# Fitting a minibinder to a GIY-YIG protein

The surface this minibinder covers is a patch of aromatic and leucine side chains, bordered by exposed backbone and charged residues. It belongs to a GIY-YIG domain-containing protein from Micrococcales.

Target sequence: MMSARPRVISVRHGGIRPAGSWLYVWIDTADGSIAYVGATGFDPELRAYLHLTSQNPDHGRVRATVPDYEKRDFDVLSFELAEDVPRDQAKKLLIARLGEERHIETEDVGIEAVRSVIDPIVDAVEGYIGALRSVRPCPVAGNR

Starting binder, 63 residues: SLYSLEEYEREVRALMLEFAKVTADDPELFERLAAKIEDPVQREMLIRMYRNYRAFLKRYGGQ

The binder's first helix lies across target F42, L46, Y49 and L50. Its second helix reaches target E45, and its third meets the target loop around P18. Each variant is built from the best design so far and compared with it. All structures and binding effects here are computed, and none has been tested experimentally.

## The first helix and the hydrophobic patch

If we introduce E18N, we can expect much looser binding. In the first helix, E18 rests against target L50, S54 and H59 and hydrogen-bonds to S54. Asparagine is shorter and uncharged, so it may not sustain those contacts, though the variant has no reliable docked structure to check.

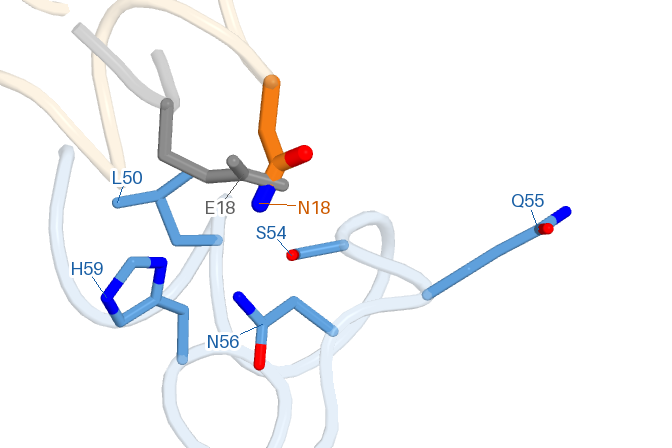
E18N overlaid on the earlier pose, with the old side chain gray, the new one orange and target residues, including L50, S54 and H59, blue. Here and below, any dashes link polar atoms that lie close in one sampled model; the text follows the consensus of the predictions, so the two can differ.

The variant combining E11P, V12A, L15I and F19L should bind far less tightly. Binder E11 normally forms a salt bridge with target R87, V12 touches target G41, and L15 and F19 cover the hydrophobic patch. Proline may disturb the helix, but no single replacement can be blamed.

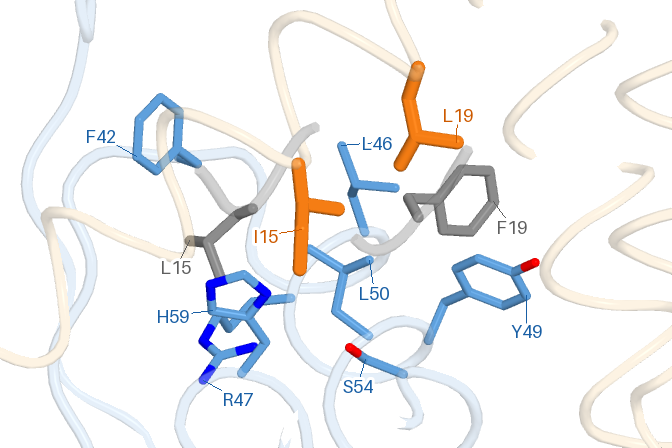
L15I and F19L beside target F42, L46, Y49 and L50.

When L2K, L15E, L33K and I37V are introduced, the predicted complex is much weaker. Two new charges replace leucines that touch the target, L15 at target F42 and R47, and L33 at target L46 and Y49. No convincing placement emerges, and the individual effects cannot be separated.

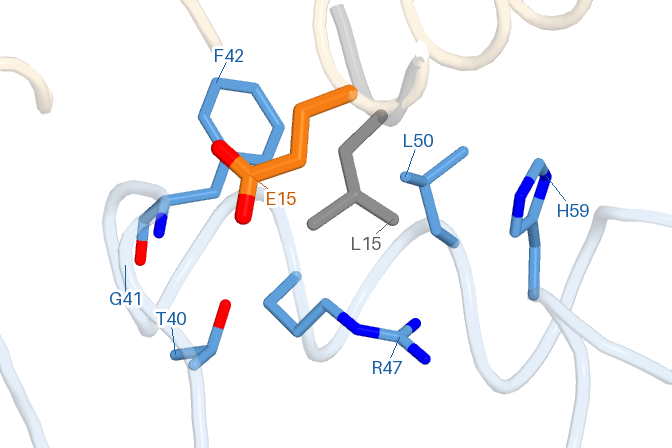
L15E overlaid on the earlier pose near target T40, F42 and R47.

With L15D alone, we can expect much looser binding. The leucine lies against target F42, R47, L50 and H59. Aspartate may be too short to replace that packing or put its charge to use, although its position in the complex is uncertain.

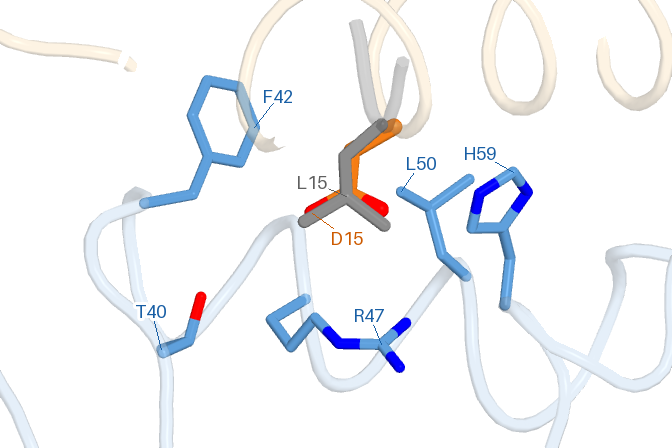
L15D among target F42, R47, L50 and H59.

The variant carrying Y8L, E18G, V22L and Q42F should bind far less tightly. It removes side chains that hydrogen-bond to the target: Y8 to the P18 backbone, E18 to S54, and Q42 to the G41 and D43 backbone. Any of these losses could contribute, as could the extra bulk at binder position 22.

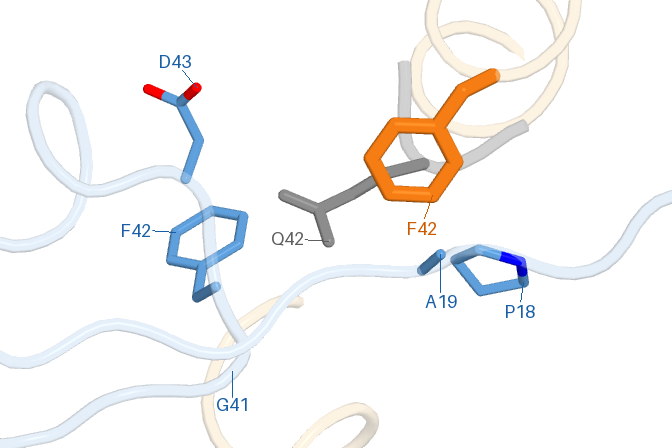
Q42F overlaid on the earlier pose beside target P18, G41, F42 and D43.

## Around target R17 and the binder's N-terminus

When V41A is introduced, the modeled complex is about as tight as before. This third-helix valine touches target I16 and P18. Alanine keeps both and adds target R17, which also gains a salt bridge with binder E9. With no clear benefit, valine stays.

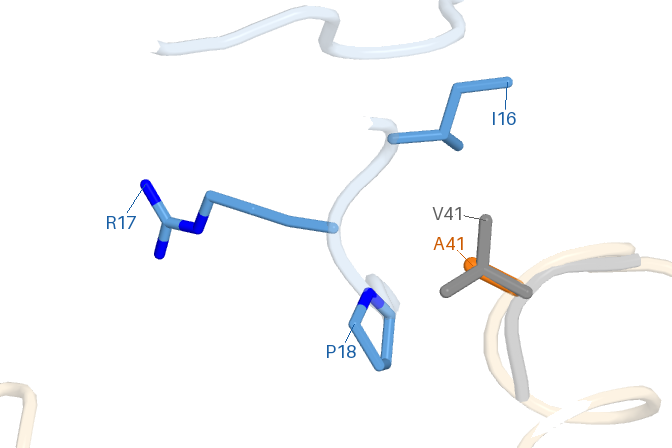
V41A beside target I16, R17 and P18.

If we introduce L2H, the prediction is steady binding. Neither side chain makes lasting target contact from this N-terminal strand, which may explain the tolerance. Binder L29 loses its contact with target Y49 at no apparent cost. L2H is not kept.

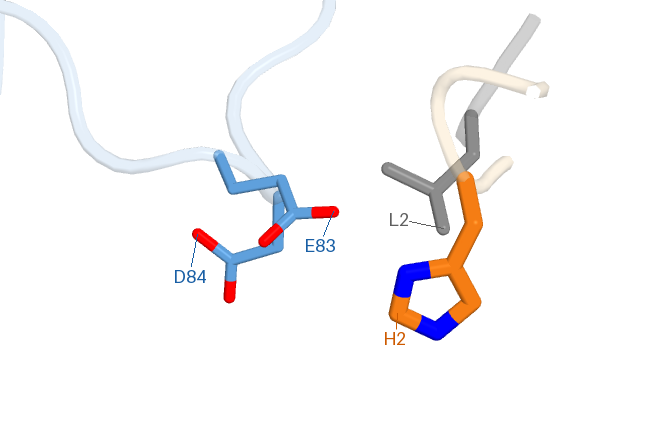
L2H with target E83 and D84.

The L5Q variant should bind about as well as the best design so far. The loop leucine leans on target R17, whereas glutamine only grazes R17 and P18. New contacts from binder Y8 to target A19 and binder E9 to target R17 may compensate. The starting design remains in place.

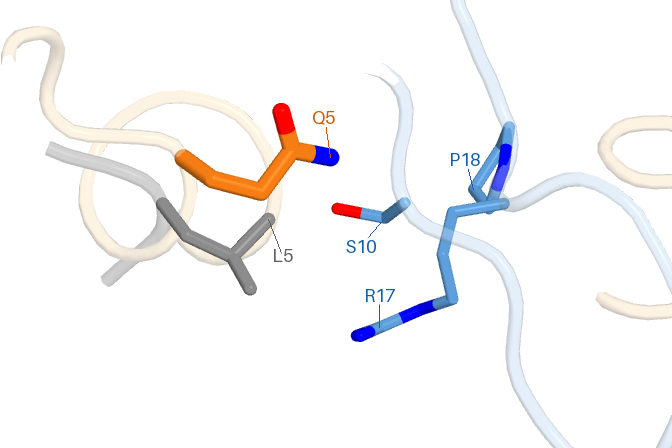
L5Q near target S10, R17 and P18.

## Along the first helix, from target S54 to G41

When E18S is introduced, the predicted complex is much weaker, with no dependable binding arrangement. Serine, like asparagine, can form hydrogen bonds, so polarity alone seems insufficient beside target L50, S54 and H59. Glutamate's reach, its charge or both probably matter.

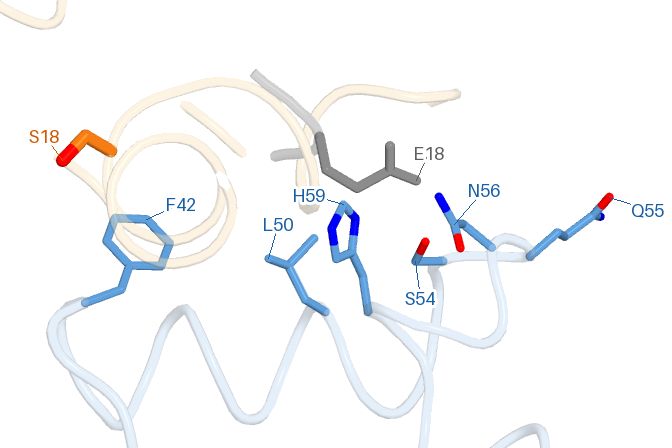
E18S overlaid on the earlier pose near target L50, S54 and H59.

If we introduce L15E by itself, we can expect tighter binding. Glutamate gives up leucine's contacts with target L50 and H59 but still lies against F42 and R47, adding a salt bridge to R47 and a hydrogen bond to target T40. Elsewhere, binder Y3 meets target P86, and binder L46 meets target F42.

One methylene longer than aspartate, glutamate can plausibly cover the patch while reaching polar partners beyond it. The earlier combination containing L15E hid this benefit. This variant becomes the best design so far.

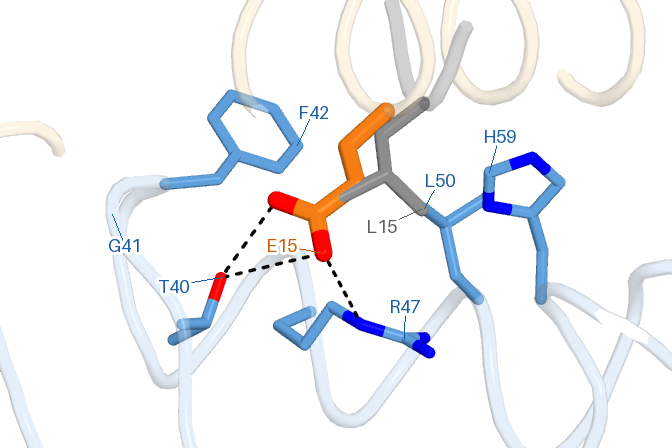
L15E among target T40, F42 and R47.

The variant adding V12D, F19M, I37V and Q42S should bind far less tightly. It takes the F19 ring off the hydrophobic patch, shortens the hydrogen-bonding Q42 and puts a charge where valine meets target G41. Without a trustworthy complex, the cause remains open.

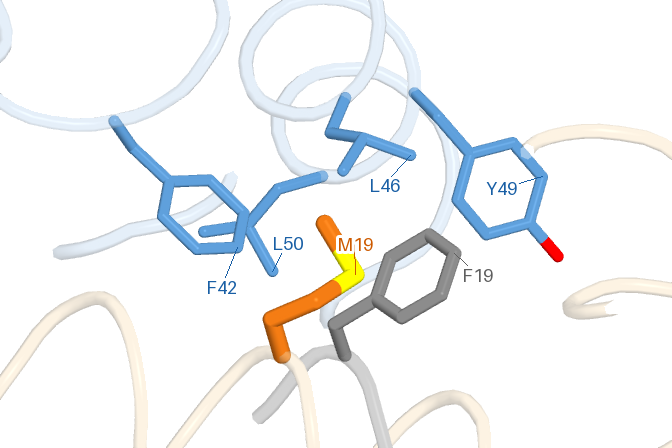
F19M facing target F42, L46, Y49 and L50.

When V12T is introduced, the predicted complex is tighter. Threonine keeps valine's branched shape and its contact with target G41, and also touches target F42. Its hydroxyl may suit this partly polar edge. The gain comes even though binder Y3 leaves target P86 and binder Y8 loses hydrogen bonds to the target backbone at P18 and G20. V12T is carried forward with L15E.

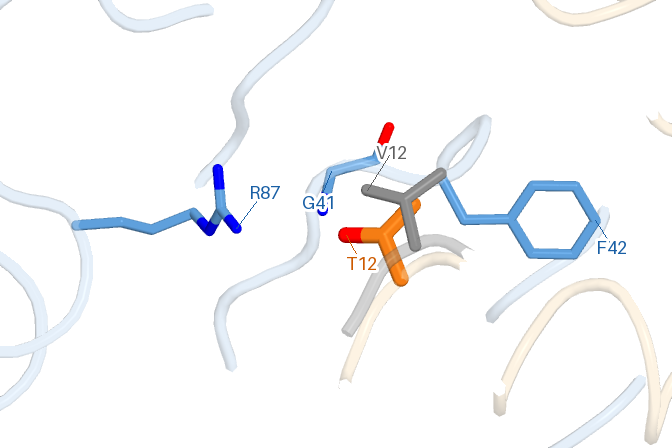
V12T beside target G41, F42 and R87.

If we introduce E7D, Y8F, F19Y and L33K, we can expect much looser binding. Binder Y8 loses the hydroxyl available for bonding to target G41, while binder F19 and L33, both against target L46 and Y49, become more polar. That may suit the patch poorly, but this variant isolates none of the changes.

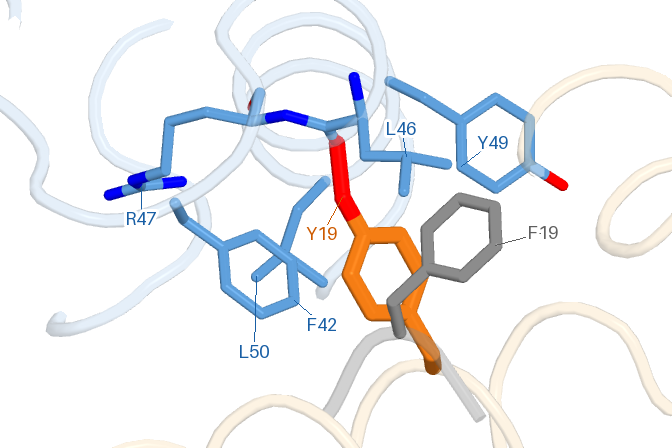
F19Y with target F42, L46, Y49 and L50.

The M16Y variant should bind far less tightly than the best design so far. Methionine and tyrosine both touch target F42, but binder T12 now loses its contact with that ring. Perhaps the rigid tyrosine crowds a space that flexible methionine fits.

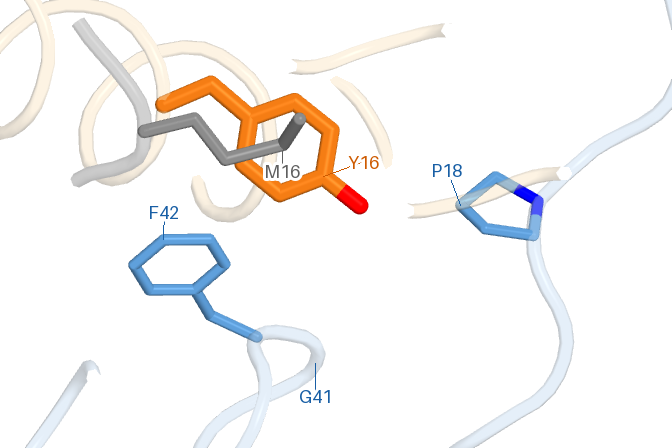
M16Y near target P18, G41 and F42.

## The flanks at target I16 and D43

When L2A is introduced, the predicted complex is much weaker, and the binder cannot be placed reliably. Binder L2 has no persistent target contact to lose, so the contacts do not explain this result.

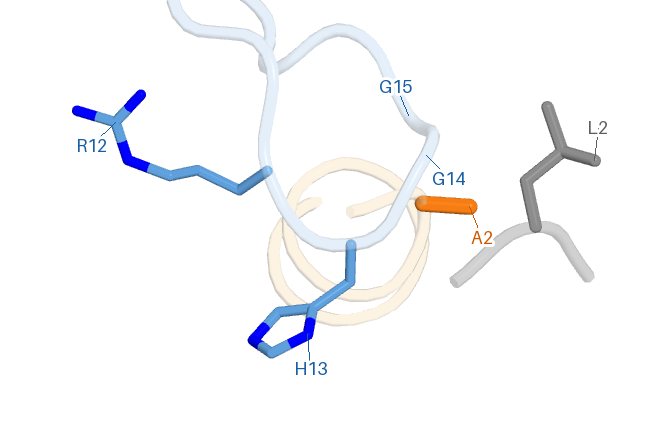
L2A overlaid on the earlier pose near target R12, H13, G14 and G15.

If we introduce V41A into the current design, the prediction is much looser binding. Valine still touches target I16 and P18, but the alanine variant now finds no convincing fit. It was tolerated before L15E and V12T, suggesting that the need for this packing depends on the rest of the binder.

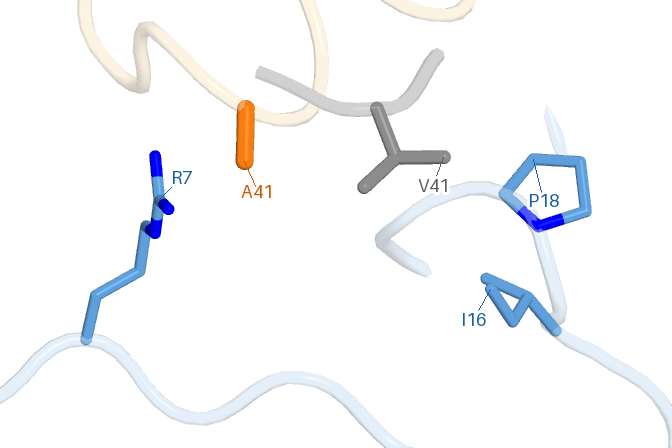
V41A with target R7, I16 and P18.

The I37V variant should bind far less tightly. From the loop after the second helix, isoleucine presses against target D43 and L46. Valine, one carbon smaller, only brushes them, and binder T12 loses target F42. Thinner packing is a plausible cause in this setting.

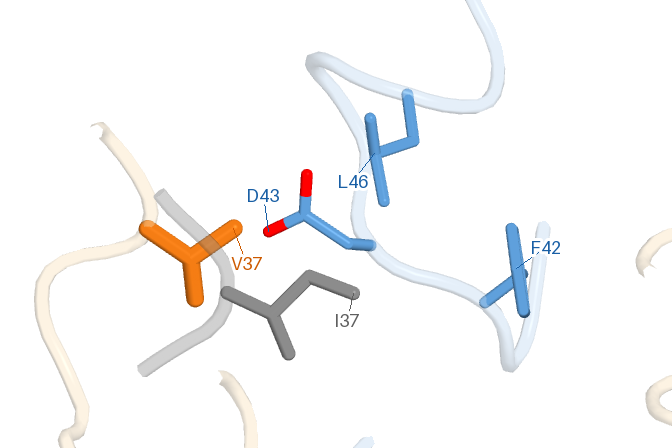
I37V beside target F42, D43 and L46.

When L2A, E9D, I37V and E38R are introduced together, the predicted complex is tighter, and all four are kept. Binder A2 makes a backbone-to-backbone hydrogen bond with target I16, and binder Y3 settles against the same residue. D9 forms a salt bridge with target R87, where E9 had no steady partner, and binder T12 hydrogen-bonds to R87 too.

Binder V37 now sits against target D43 and L46, while the R38 backbone hydrogen-bonds to D43, which E38 only skimmed. Binder L33 lets go of target L46, and binder D39 of target A19. Since L2A and I37V each score a large predicted loss alone, the benefit seems to depend on the combination, and no one replacement gets the credit.

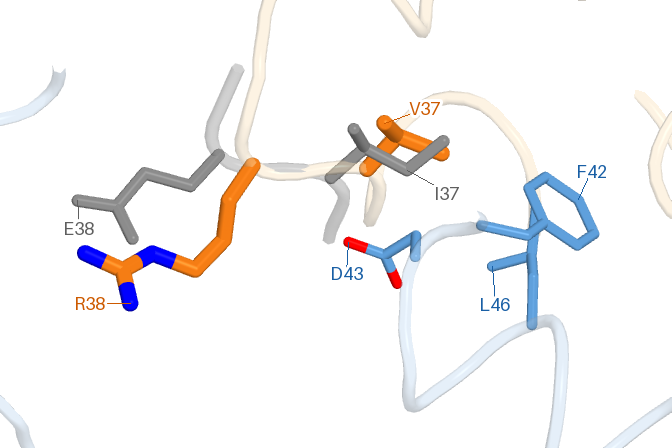
I37V and E38R beside target F42, D43 and L46.

## The whole interface

The best design overall carries L2A, E9D, V12T, L15E, I37V and E38R. It is predicted to bind far better than the start, with a confidently modeled interface.

Final binder: SAYSLEEYDRETRAEMLEFAKVTADDPELFERLAAKVRDPVQREMLIRMYRNYRAFLKRYGGQ

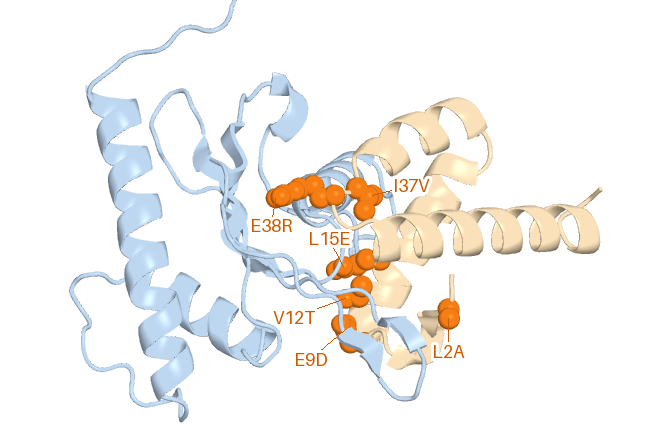
The final complex, with the target pale blue, the binder pale orange and side chains that differ from the start as orange spheres.

The predictions favor a hydrophobic center, with binder M16 and F19 on the patch around target F42, flanked by binder V22 and L33. Around it they favor polar side chains with enough reach: glutamate at 15 for target T40 and R47, and glutamate at 18 for target S54. Threonine suits position 12, beside target G41 and F42. The best model also has binder Q42 bonding to the target backbone and binder D9 and K36 pairing with target R87 and E45, though none of these is tested alone.

The predictions argue against shortening the glutamates at 15 and 18 or placing tyrosine at 16. Trimming binder positions 2, 37 or 41 is also risky, because the modeled effect of a smaller side chain there changes with the sequence around it.